# Antibody Fv variants against a Bacillus DUF2187 domain-containing protein

Target, a DUF2187 domain-containing protein from Bacillus: MLDDVVQFCYRKNPSIVLTGYVVSVLENTVIVDISNMQHSLDKDIAIRQVVRHGKYTKVSNEKMKQEEQMCTFSM

Starting Fv, numbered sequentially along each chain: VH: QVQLQQSGPRLVRPSQTLSLTCAISGDSITDLHSGWSWIRQSPSRGLEWLGRTHYILSWDNYYAVSVKSRITVNPDTSRNQFTLQLNSVTPEDTALYYCARLSGRTSAGRSFDYWGQGTLVTVSS VL: QSALTQPASVSGSPGQSITISCTGTSSDIGYSDFVSWYQQHPDKAPKVLLYDVSKRDSGVSSRFSGSKSGNTASLTISGLQAEDQADYHCSSQASNREWVFGGGTKLTVL

Here is the predicted structure of the unmutated complex.
């Protein structure tokens, strides 16, 4: 939800896992701000990403390992 | 309430290392929504961002190009504090040094919403 | 030699409005909406007033407002009061993900 840290697969290249803050919650999507990802980002990747519900995972230290496997199954 | 308390020596000789500490209360240094930054202020340059450390899945450090070769920002989770080390200082590094929190929350956007009290560091022989 | 250009000083009378400009480039002010404004009283640390161009920090008076057009951000203070006399700094995240600041503006309330 709002301010959650989430991980999700980049739509244009699903091998890339993005991490950011939920800054808006819409009916079918969230808007995620990934500007916190410094040198790990390609400059062509937009700092605000639209992600459908069900396509992102809330991050905590306890769930870090589950999130690393996320993209191999979604695409 | 978040408070940042700075400590460290105020006089440093040229070529030595400047070291400052920022102790955090009211927040955790590992809070996923908090980046921990150093900013300095001088009459000739105004406010100047130096770098930060941020825990999000792992420690992520990022430094201004102007100081990248000389700077380290180190977190200390056991003491809930972080340090600035700036090597090989010159009189041009004389400034008022601040630590500050960079927020990742929508209630403060991407802004420096809490600042330490400042430490005037003089680099002089 | 600050990355963002602000006027060195601005003055106004109690009850009037003033505007402080902050001009950068397409690589900072024109790049992102992470523009913030800080108030700094003498011998005090800066305090955030506005973030994300126009949003007020909690407890900041609605007399403070912000906007951005192209490569220039603006802080407007309406209904000037004596306690508004301070230094004002703008900042922006740049495209290389560094943070840059303006040189500061001294506001005098006459």
């Amino acid at each position: 939800m709002l301010d959650d840290v989430v991980q999700f697969c980049y739509r244009k290249n699903p091998s890339i896992v993005l991490t950011g803050y939920v800054v808006s919650v819409l009916e079918n999507t969230v808007i995620v701000d990934i500007s916190n990802m410094q040198h790990s980002l390609d400059k062509d990747i937009a700092i605000r990403q639209v992600v459908r519900h069900g396509k992102y995972t809330k991050v905590s230290n306890e769930k870090m390992k589950q999130e690393e496997q996320m993209c191999t199954f979604s695409m | 309430q978040v408070q940042l308390q700075q400590s460290g020596p105020r006089l440093v000789r040229p070529s030595q290392t400047l070291s400052l500490t920022c102790a955090i209360s009211g927040d955790s240094i590992t809070d996923l929504h908090s980046g921990w930054s150093w900013i300095r202020q001088s009459p000739s340059r105004g406010l100047e961002w130096l770098g930060r450390t941020h825990y999000i899945l792992s420690w992520d450090n990022y430094y201004a190009v102007s100081v990248k070769s000389r700077i380290t920002v180190n977190p200390d989770t056991s003491r809930n504090q972080f340090t600035l080390q700036l090597n090989s200082v010159t009189p041009e590094d004389t400034a008022l040094y601040y630590c500050a929190r960079l927020s990742g929350r929508t209630s403060a956007g991407r802004s420096f919403d809490y600042w330490g009290q400042g430490t005037l560091v003089t680099v002089s022989s | 030699q600050s990355a963002l250009t602000q006027p060195a000083s601005v003055s106004g009378s109690p009850g009037q409005s003033i505007t402080i400009s902050c001009t950068g480039t397409s690589s900072d002010i024109g790049y992102s909406d992470f523009v913030s404004w800080y108030q700094q009283h003498p011998d005090k640390a800066p305090k955030v007033l506005l973030y994300d161009v126009s949003k007020r920090d909690s407890g900041v008076s609605s007399r403070f407002s912000g906007s951005k057009s192209g490569n220039t951000a603006s802080l407007t203070i309406s209904g000037l009061q004596a306690e508004d006399q301070a230094d004002y700094h703008c900042s922006s995240q740049a495209s290389n993900r560094e943070w840059v600041f303006g040189g500061g503006t001294k506001l005098t309330v006459l």

All structures and binding effects here are computed predictions that would need experiments to confirm them.

1. Heavy-chain H33->V with light-chain R97->K is predicted to bind far worse than the starting design, which remains the current lead. Heavy-chain H33 hydrogen-bonds to the backbone of target D3 and rests against target D3 and Y21. Light-chain R97 hydrogen-bonds to the backbone of target M37 and touches Q38. The variant cannot be placed reliably on the target, so its contacts are unknown, and neither mutation can be blamed alone.

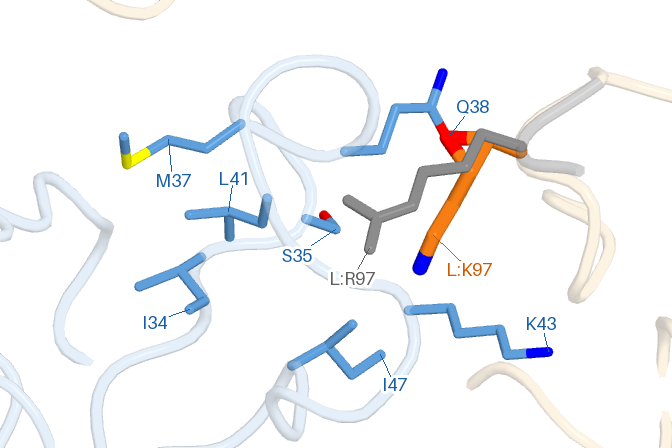
Light-chain R97->K near target M37, Q38 and I47, with the old side chain gray, the new one orange and target residues blue. The close-ups each come from a single predicted structure, whose polar contacts are dashed; the text goes by what most predictions agree on, which may be fewer bonds.

2. Heavy-chain H33->K with light-chain R97->G leaves predicted binding about the same. Lysine still lies against target D3 and Y21, though without the hydrogen bond. Glycine gives up the bond to target M37, while the backbone of light-chain S95 gains one to target Q38. Some heavy-chain packing is also lost, so gains and losses may cancel. Neither mutation is kept.

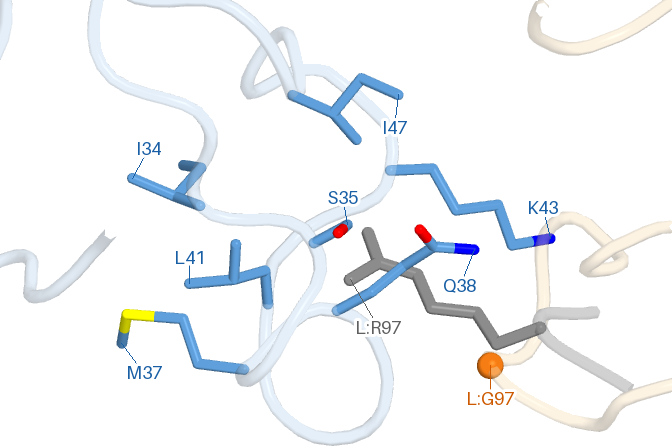
Light-chain R97->G near target M37, Q38 and I47.

3. For heavy-chain I56->M with heavy-chain R110->S, the predicted effect is strongly negative. In the current lead, the isoleucine touches target V5, while the arginine lies against target Y21 and forms a salt bridge with D33. Serine is short and uncharged and cannot replace that bridge. This is a plausible cause, but the variant has no dependable modelled complex, and the methionine may contribute.

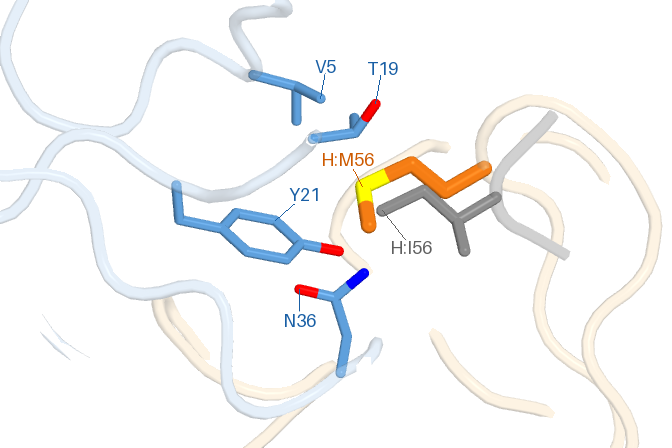
Heavy-chain I56->M beside target V5, T19 and Y21.

4. Heavy-chain R52->L with heavy-chain R105->K is predicted to bind worse. Both arginines make only glancing contact, the first with target N36 and Q38 and the second with target D3. The variant's placement is uncertain, and these faint contacts do not explain the loss.

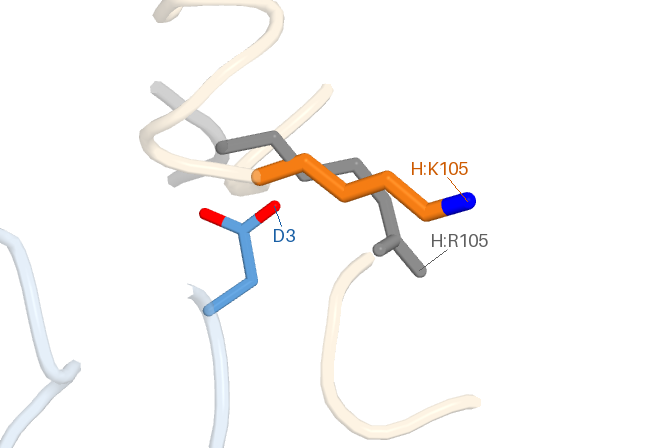
Heavy-chain R105->K beside target D3.

5. Light-chain Q93->L is predicted to bind better and becomes the current lead. This CDR-L3 position only grazes target S35 with either side chain. A few packing contacts disappear elsewhere, including that of light-chain R97 with target Q38, so the contacts do not account for the gain. Leucine may act indirectly, by changing how the loop sits.

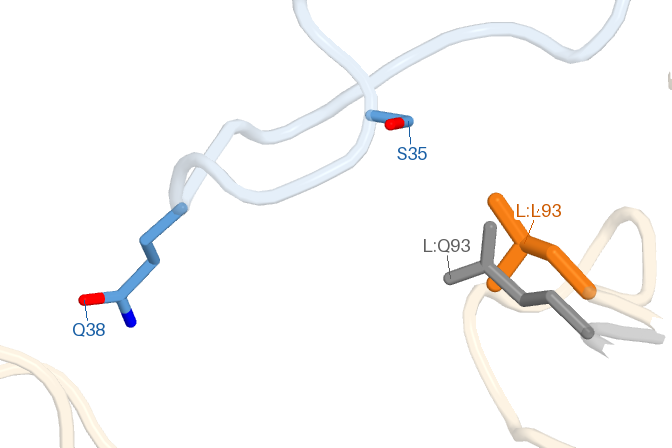
Light-chain Q93->L near target S35 and Q38.

6. Light-chain F34->Y with light-chain R97->G has a large positive predicted effect, and both mutations are carried forward. In CDR-L1, tyrosine preserves the ring's contacts with target D33 and I47 and adds hydrogen bonds to target D33 and R48. Its hydroxyl can both donate and accept, which suits neighbouring acidic and basic groups. Light-chain R97 by now only brushes the target, so glycine gives up little, and heavy-chain D60 gains a hydrogen bond to target H39. The tyrosine offers the clearest chemical explanation, but neither mutation is tested alone.

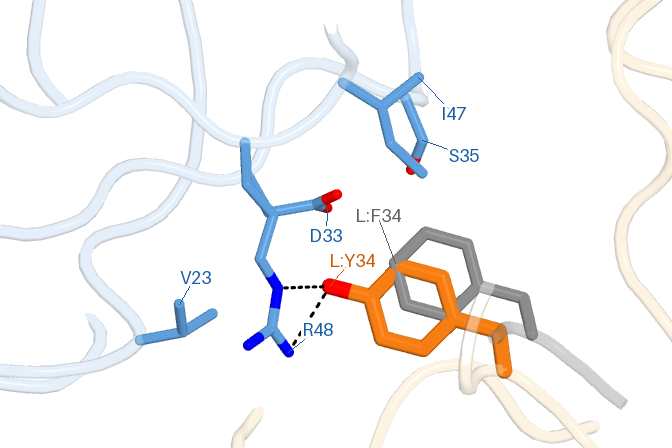
Light-chain F34->Y among target D33, I47 and R48.

7. Heavy-chain G104->F with light-chain D57->A is predicted to bind better, and the pair joins the current lead. Where glycine in CDR-H3 hardly reaches the target, phenylalanine sits against target Y21 and N36. Heavy-chain I56 also gains contact with target T19 and Y21. Light-chain position 57, in CDR-L2, has no stable target contact before or after. Filling the space beside target Y21 is a likely benefit, although an indirect effect of removing the aspartate cannot be excluded.

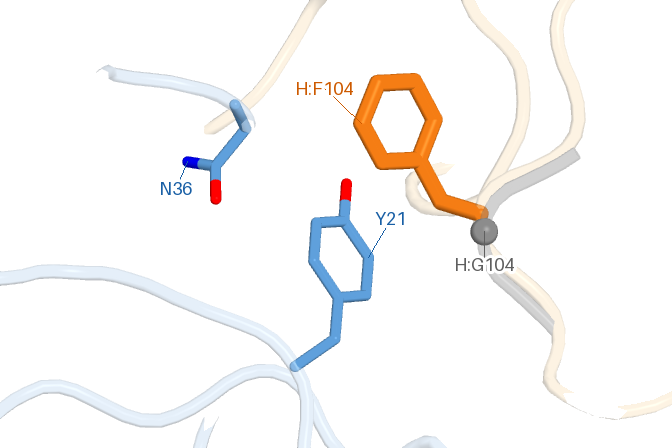
Heavy-chain G104->F beside target Y21 and N36.

8. Heavy-chain H54->L makes little predicted difference and is not kept. The CDR-H2 histidine touches and hydrogen-bonds to target Y21, whereas leucine only skims target Y21 and N36. Heavy-chain I56 also loses contact with target V5 and T19. The histidine's bond therefore appears dispensable in this setting.

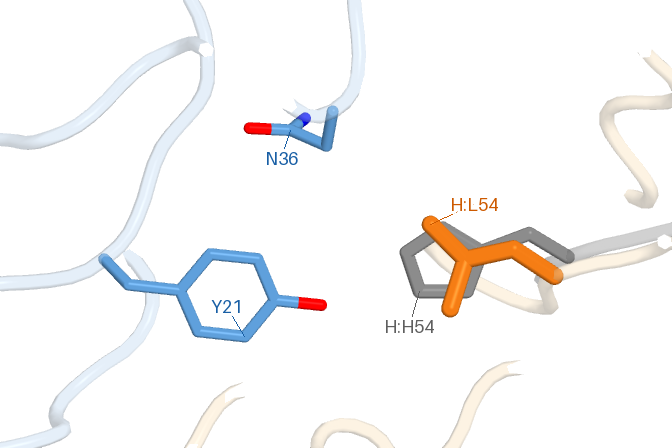
Heavy-chain H54->L beside target Y21 and N36.

9. With heavy-chain L57->Q, predicted binding is about level, and the current lead stands. The CDR-H2 leucine contacts target V59 and M64. Glutamine retains the first contact, loses the second and adds a hydrogen bond to target Q7, which looks like an even trade of hydrophobic contact for polar contact.

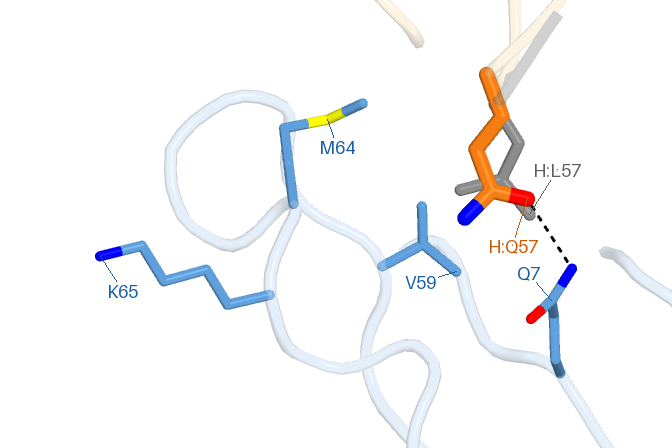
Heavy-chain L57->Q near target Q7, V59 and M64.

10. Heavy-chain H33->K with heavy-chain H54->N has a roughly neutral predicted effect, and neither is adopted. Lysine stays against target D3 but loses the bond to its backbone and the contact with target Y21. Asparagine makes no lasting contact, and light-chain Y31 loses its packing with target Q38. Together with variants 2 and 8, this suggests that neither histidine's hydrogen bond is essential.

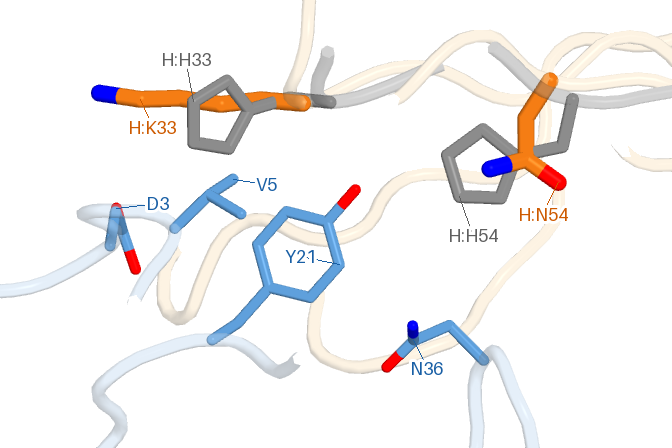
Heavy-chain H33->K and H54->N near target D3, Y21 and N36.

11. Heavy-chain Y55->V with light-chain N96->G is predicted to bind about as well as the current lead, which stays. The tyrosine only grazes target N61 and M64, and valine has no stable contact. Light-chain position 96 remains at the fringe of target Q38 and H39. Both sites seem peripheral, and the accompanying loss of contact between heavy-chain L57 and target V59 has no evident cost.

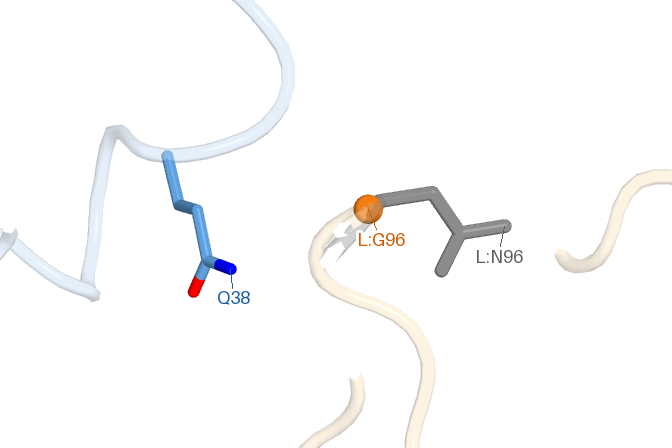
Light-chain N96->G near target Q38.

12. Heavy-chain T106->R with light-chain G97->K is predicted to bind worse and is dropped. The CDR-H3 threonine fits against target L2, D3 and V23, and hydrogen-bonds to D3 through both backbone and side chain. Arginine keeps only the backbone bond and the L2 contact. Lysine gains contact with target Q38 and I47, and heavy-chain Y62 engages target N36 to Q38, but heavy-chain R52 and D60 lose their bonds to target N36 and H39. Either a poorer fit at target D3 or this rearrangement could be responsible.

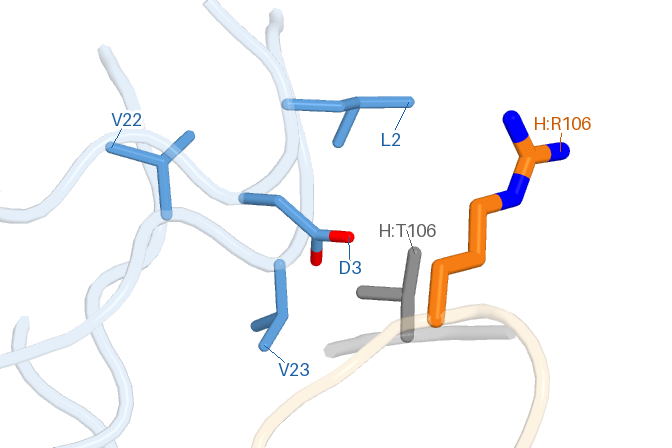
Heavy-chain T106->R among target L2, D3 and V23.

13. The predicted effect of heavy-chain T106->I with heavy-chain R110->K is negative. Isoleucine is branched like threonine and retains the backbone bond to target D3 and contact with D3 and V23. It has no hydroxyl for the side-chain bond, however, and loses contact with target L2. Lysine preserves the salt bridge with target D33. The visible losses point to the threonine, although the paired mutations leave that an inference.

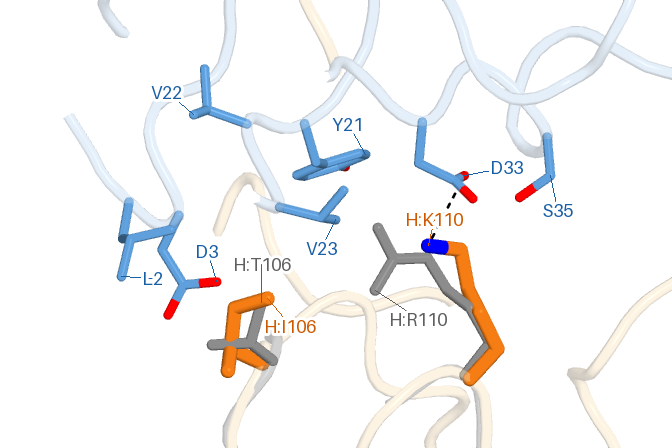
Heavy-chain T106->I and R110->K with target L2, D3, V23 and D33.

14. Heavy-chain L57->K leaves predicted binding essentially unchanged and is not kept. Lysine loses contact with target V59 but still touches M64, probably through the hydrocarbon part of its side chain. As with glutamine in variant 9, the position appears to accept a long polar residue without benefiting from it.

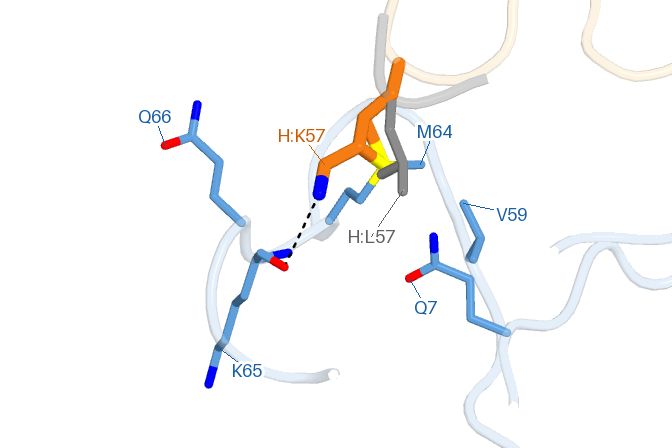
Heavy-chain L57->K near target Q7, V59 and M64.

15. Light-chain A94->D brings no clear predicted change, so alanine stays. This CDR-L3 position hydrogen-bonds to target Q38 through its backbone, which either residue can supply. Light-chain N96 gains a hydrogen bond to target K43, with no apparent net benefit.

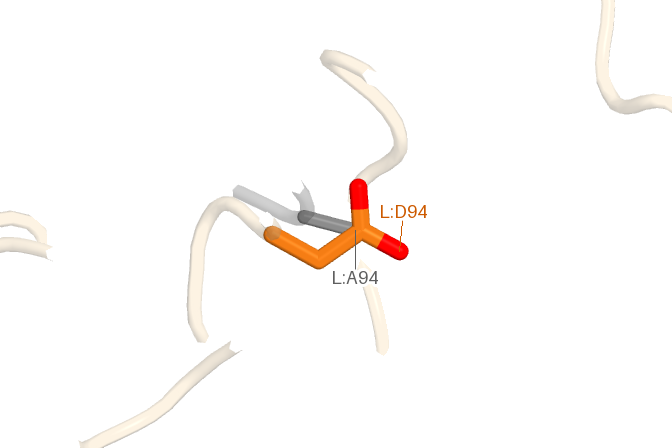
Light-chain A94->D, with no target residue close enough to be drawn.

16. Light-chain Y31->S with light-chain N96->Y is predicted to bind much like the current lead and is not carried forward. Serine loses the CDR-L1 tyrosine's hydrogen bond to target Q38 and its contacts with Q38 and I47, while the new tyrosine only brushes target H39. Elsewhere, heavy-chain R52 gains a bond to target H39 and light-chain Y34 reaches target S35, which may compensate.

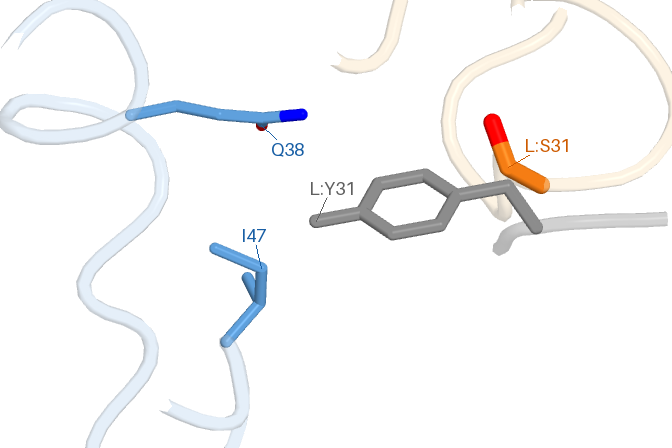
Light-chain Y31->S beside target Q38 and I47.

17. Heavy-chain R110->H with light-chain Y34->I is predicted to bind worse. Histidine replaces the salt bridge to target D33 with hydrogen bonds to D33 and S35. Isoleucine keeps contact with target I47 but loses the packing against D33 and the bonds to D33 and R48. Light-chain A94 also loses its backbone bond to target Q38. Both mutations erode the network around target D33, a likely cause that cannot be divided between them.

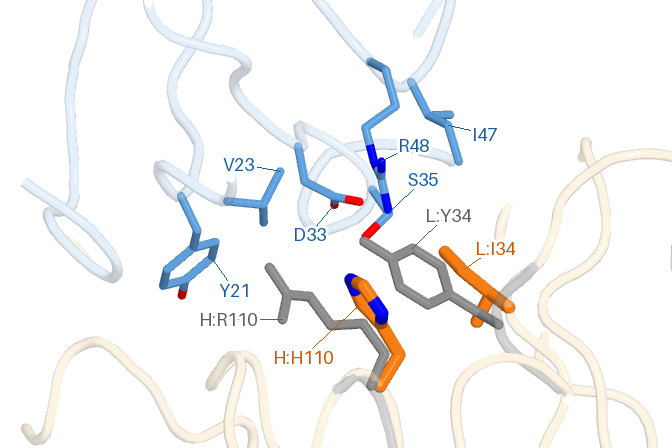
Light-chain Y34->I and heavy-chain R110->H around target D33, S35, I47 and R48.

18. Heavy-chain H33->I has a negative predicted effect. Isoleucine still touches target Y21 but loses both the contact and the hydrogen bond with D3, and heavy-chain T106 loses its packing against target D3 and V23. The bond from heavy-chain D60 to target H39 also goes, though new bonds form to target N36 and H39. Since lysine is tolerated in variants 2 and 10, and valine is part of the loss in variant 1, a branched hydrophobic side chain probably fits poorly beside the acidic target D3.

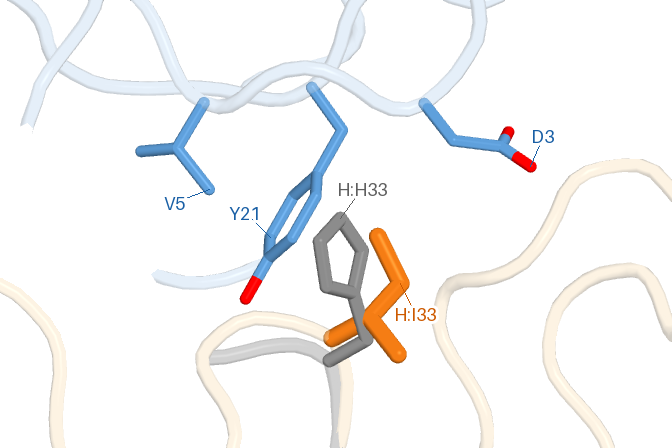
Heavy-chain H33->I near target D3, V5 and Y21.

The best design overall is variant 7, which is predicted to bind far better than the start and has a confidently modelled interface. It carries heavy-chain G104->F and light-chain F34->Y, D57->A, Q93->L and R97->G.

Final sequence: VH: QVQLQQSGPRLVRPSQTLSLTCAISGDSITDLHSGWSWIRQSPSRGLEWLGRTHYILSWDNYYAVSVKSRITVNPDTSRNQFTLQLNSVTPEDTALYYCARLSFRTSAGRSFDYWGQGTLVTVSS VL: QSALTQPASVSGSPGQSITISCTGTSSDIGYSDYVSWYQQHPDKAPKVLLYDVSKRASGVSSRFSGSKSGNTASLTISGLQAEDQADYHCSSLASNGEWVFGGGTKLTVL

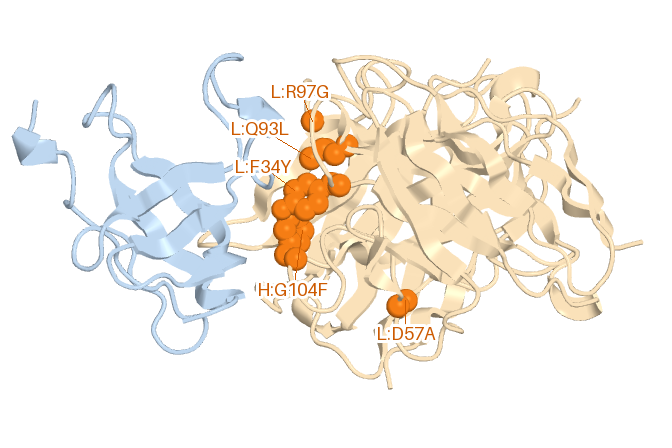
The whole final complex, with the target pale blue, the binder pale orange and the side chains that differ from the start shown as orange spheres.

The predictions favor polar partners for two acidic target residues, with aromatic packing nearby. At target D33, they favor a positive charge at heavy-chain 110 and tyrosine at light-chain 34, which also reaches target R48. At target D3, they favor the compact, hydroxyl-bearing threonine at heavy-chain 106 and histidine or lysine at heavy-chain 33. Around target Y21, the favored design has phenylalanine at heavy-chain 104, with heavy-chain L32 and I56 extending the contact to target V5. Near target S35 and Q38, it has leucine at light-chain 93 and glycine at 97, and CDR-L3 hydrogen-bonds through its backbone. Apart from light-chain 93 and heavy-chain 33, the tested preferences rest on paired mutations.

Heavy-chain 54, 55 and 57 and light-chain 31, 94 and 96 tolerate the substitutions tried. The predictions argue against branched hydrophobic residues at heavy-chain 33, larger residues without a hydroxyl at heavy-chain 106, and changes that strip charge or hydrogen bonds from the partners of target D33. They also advise caution in replacing heavy-chain R52 and R105 together, however slight their starting contacts look.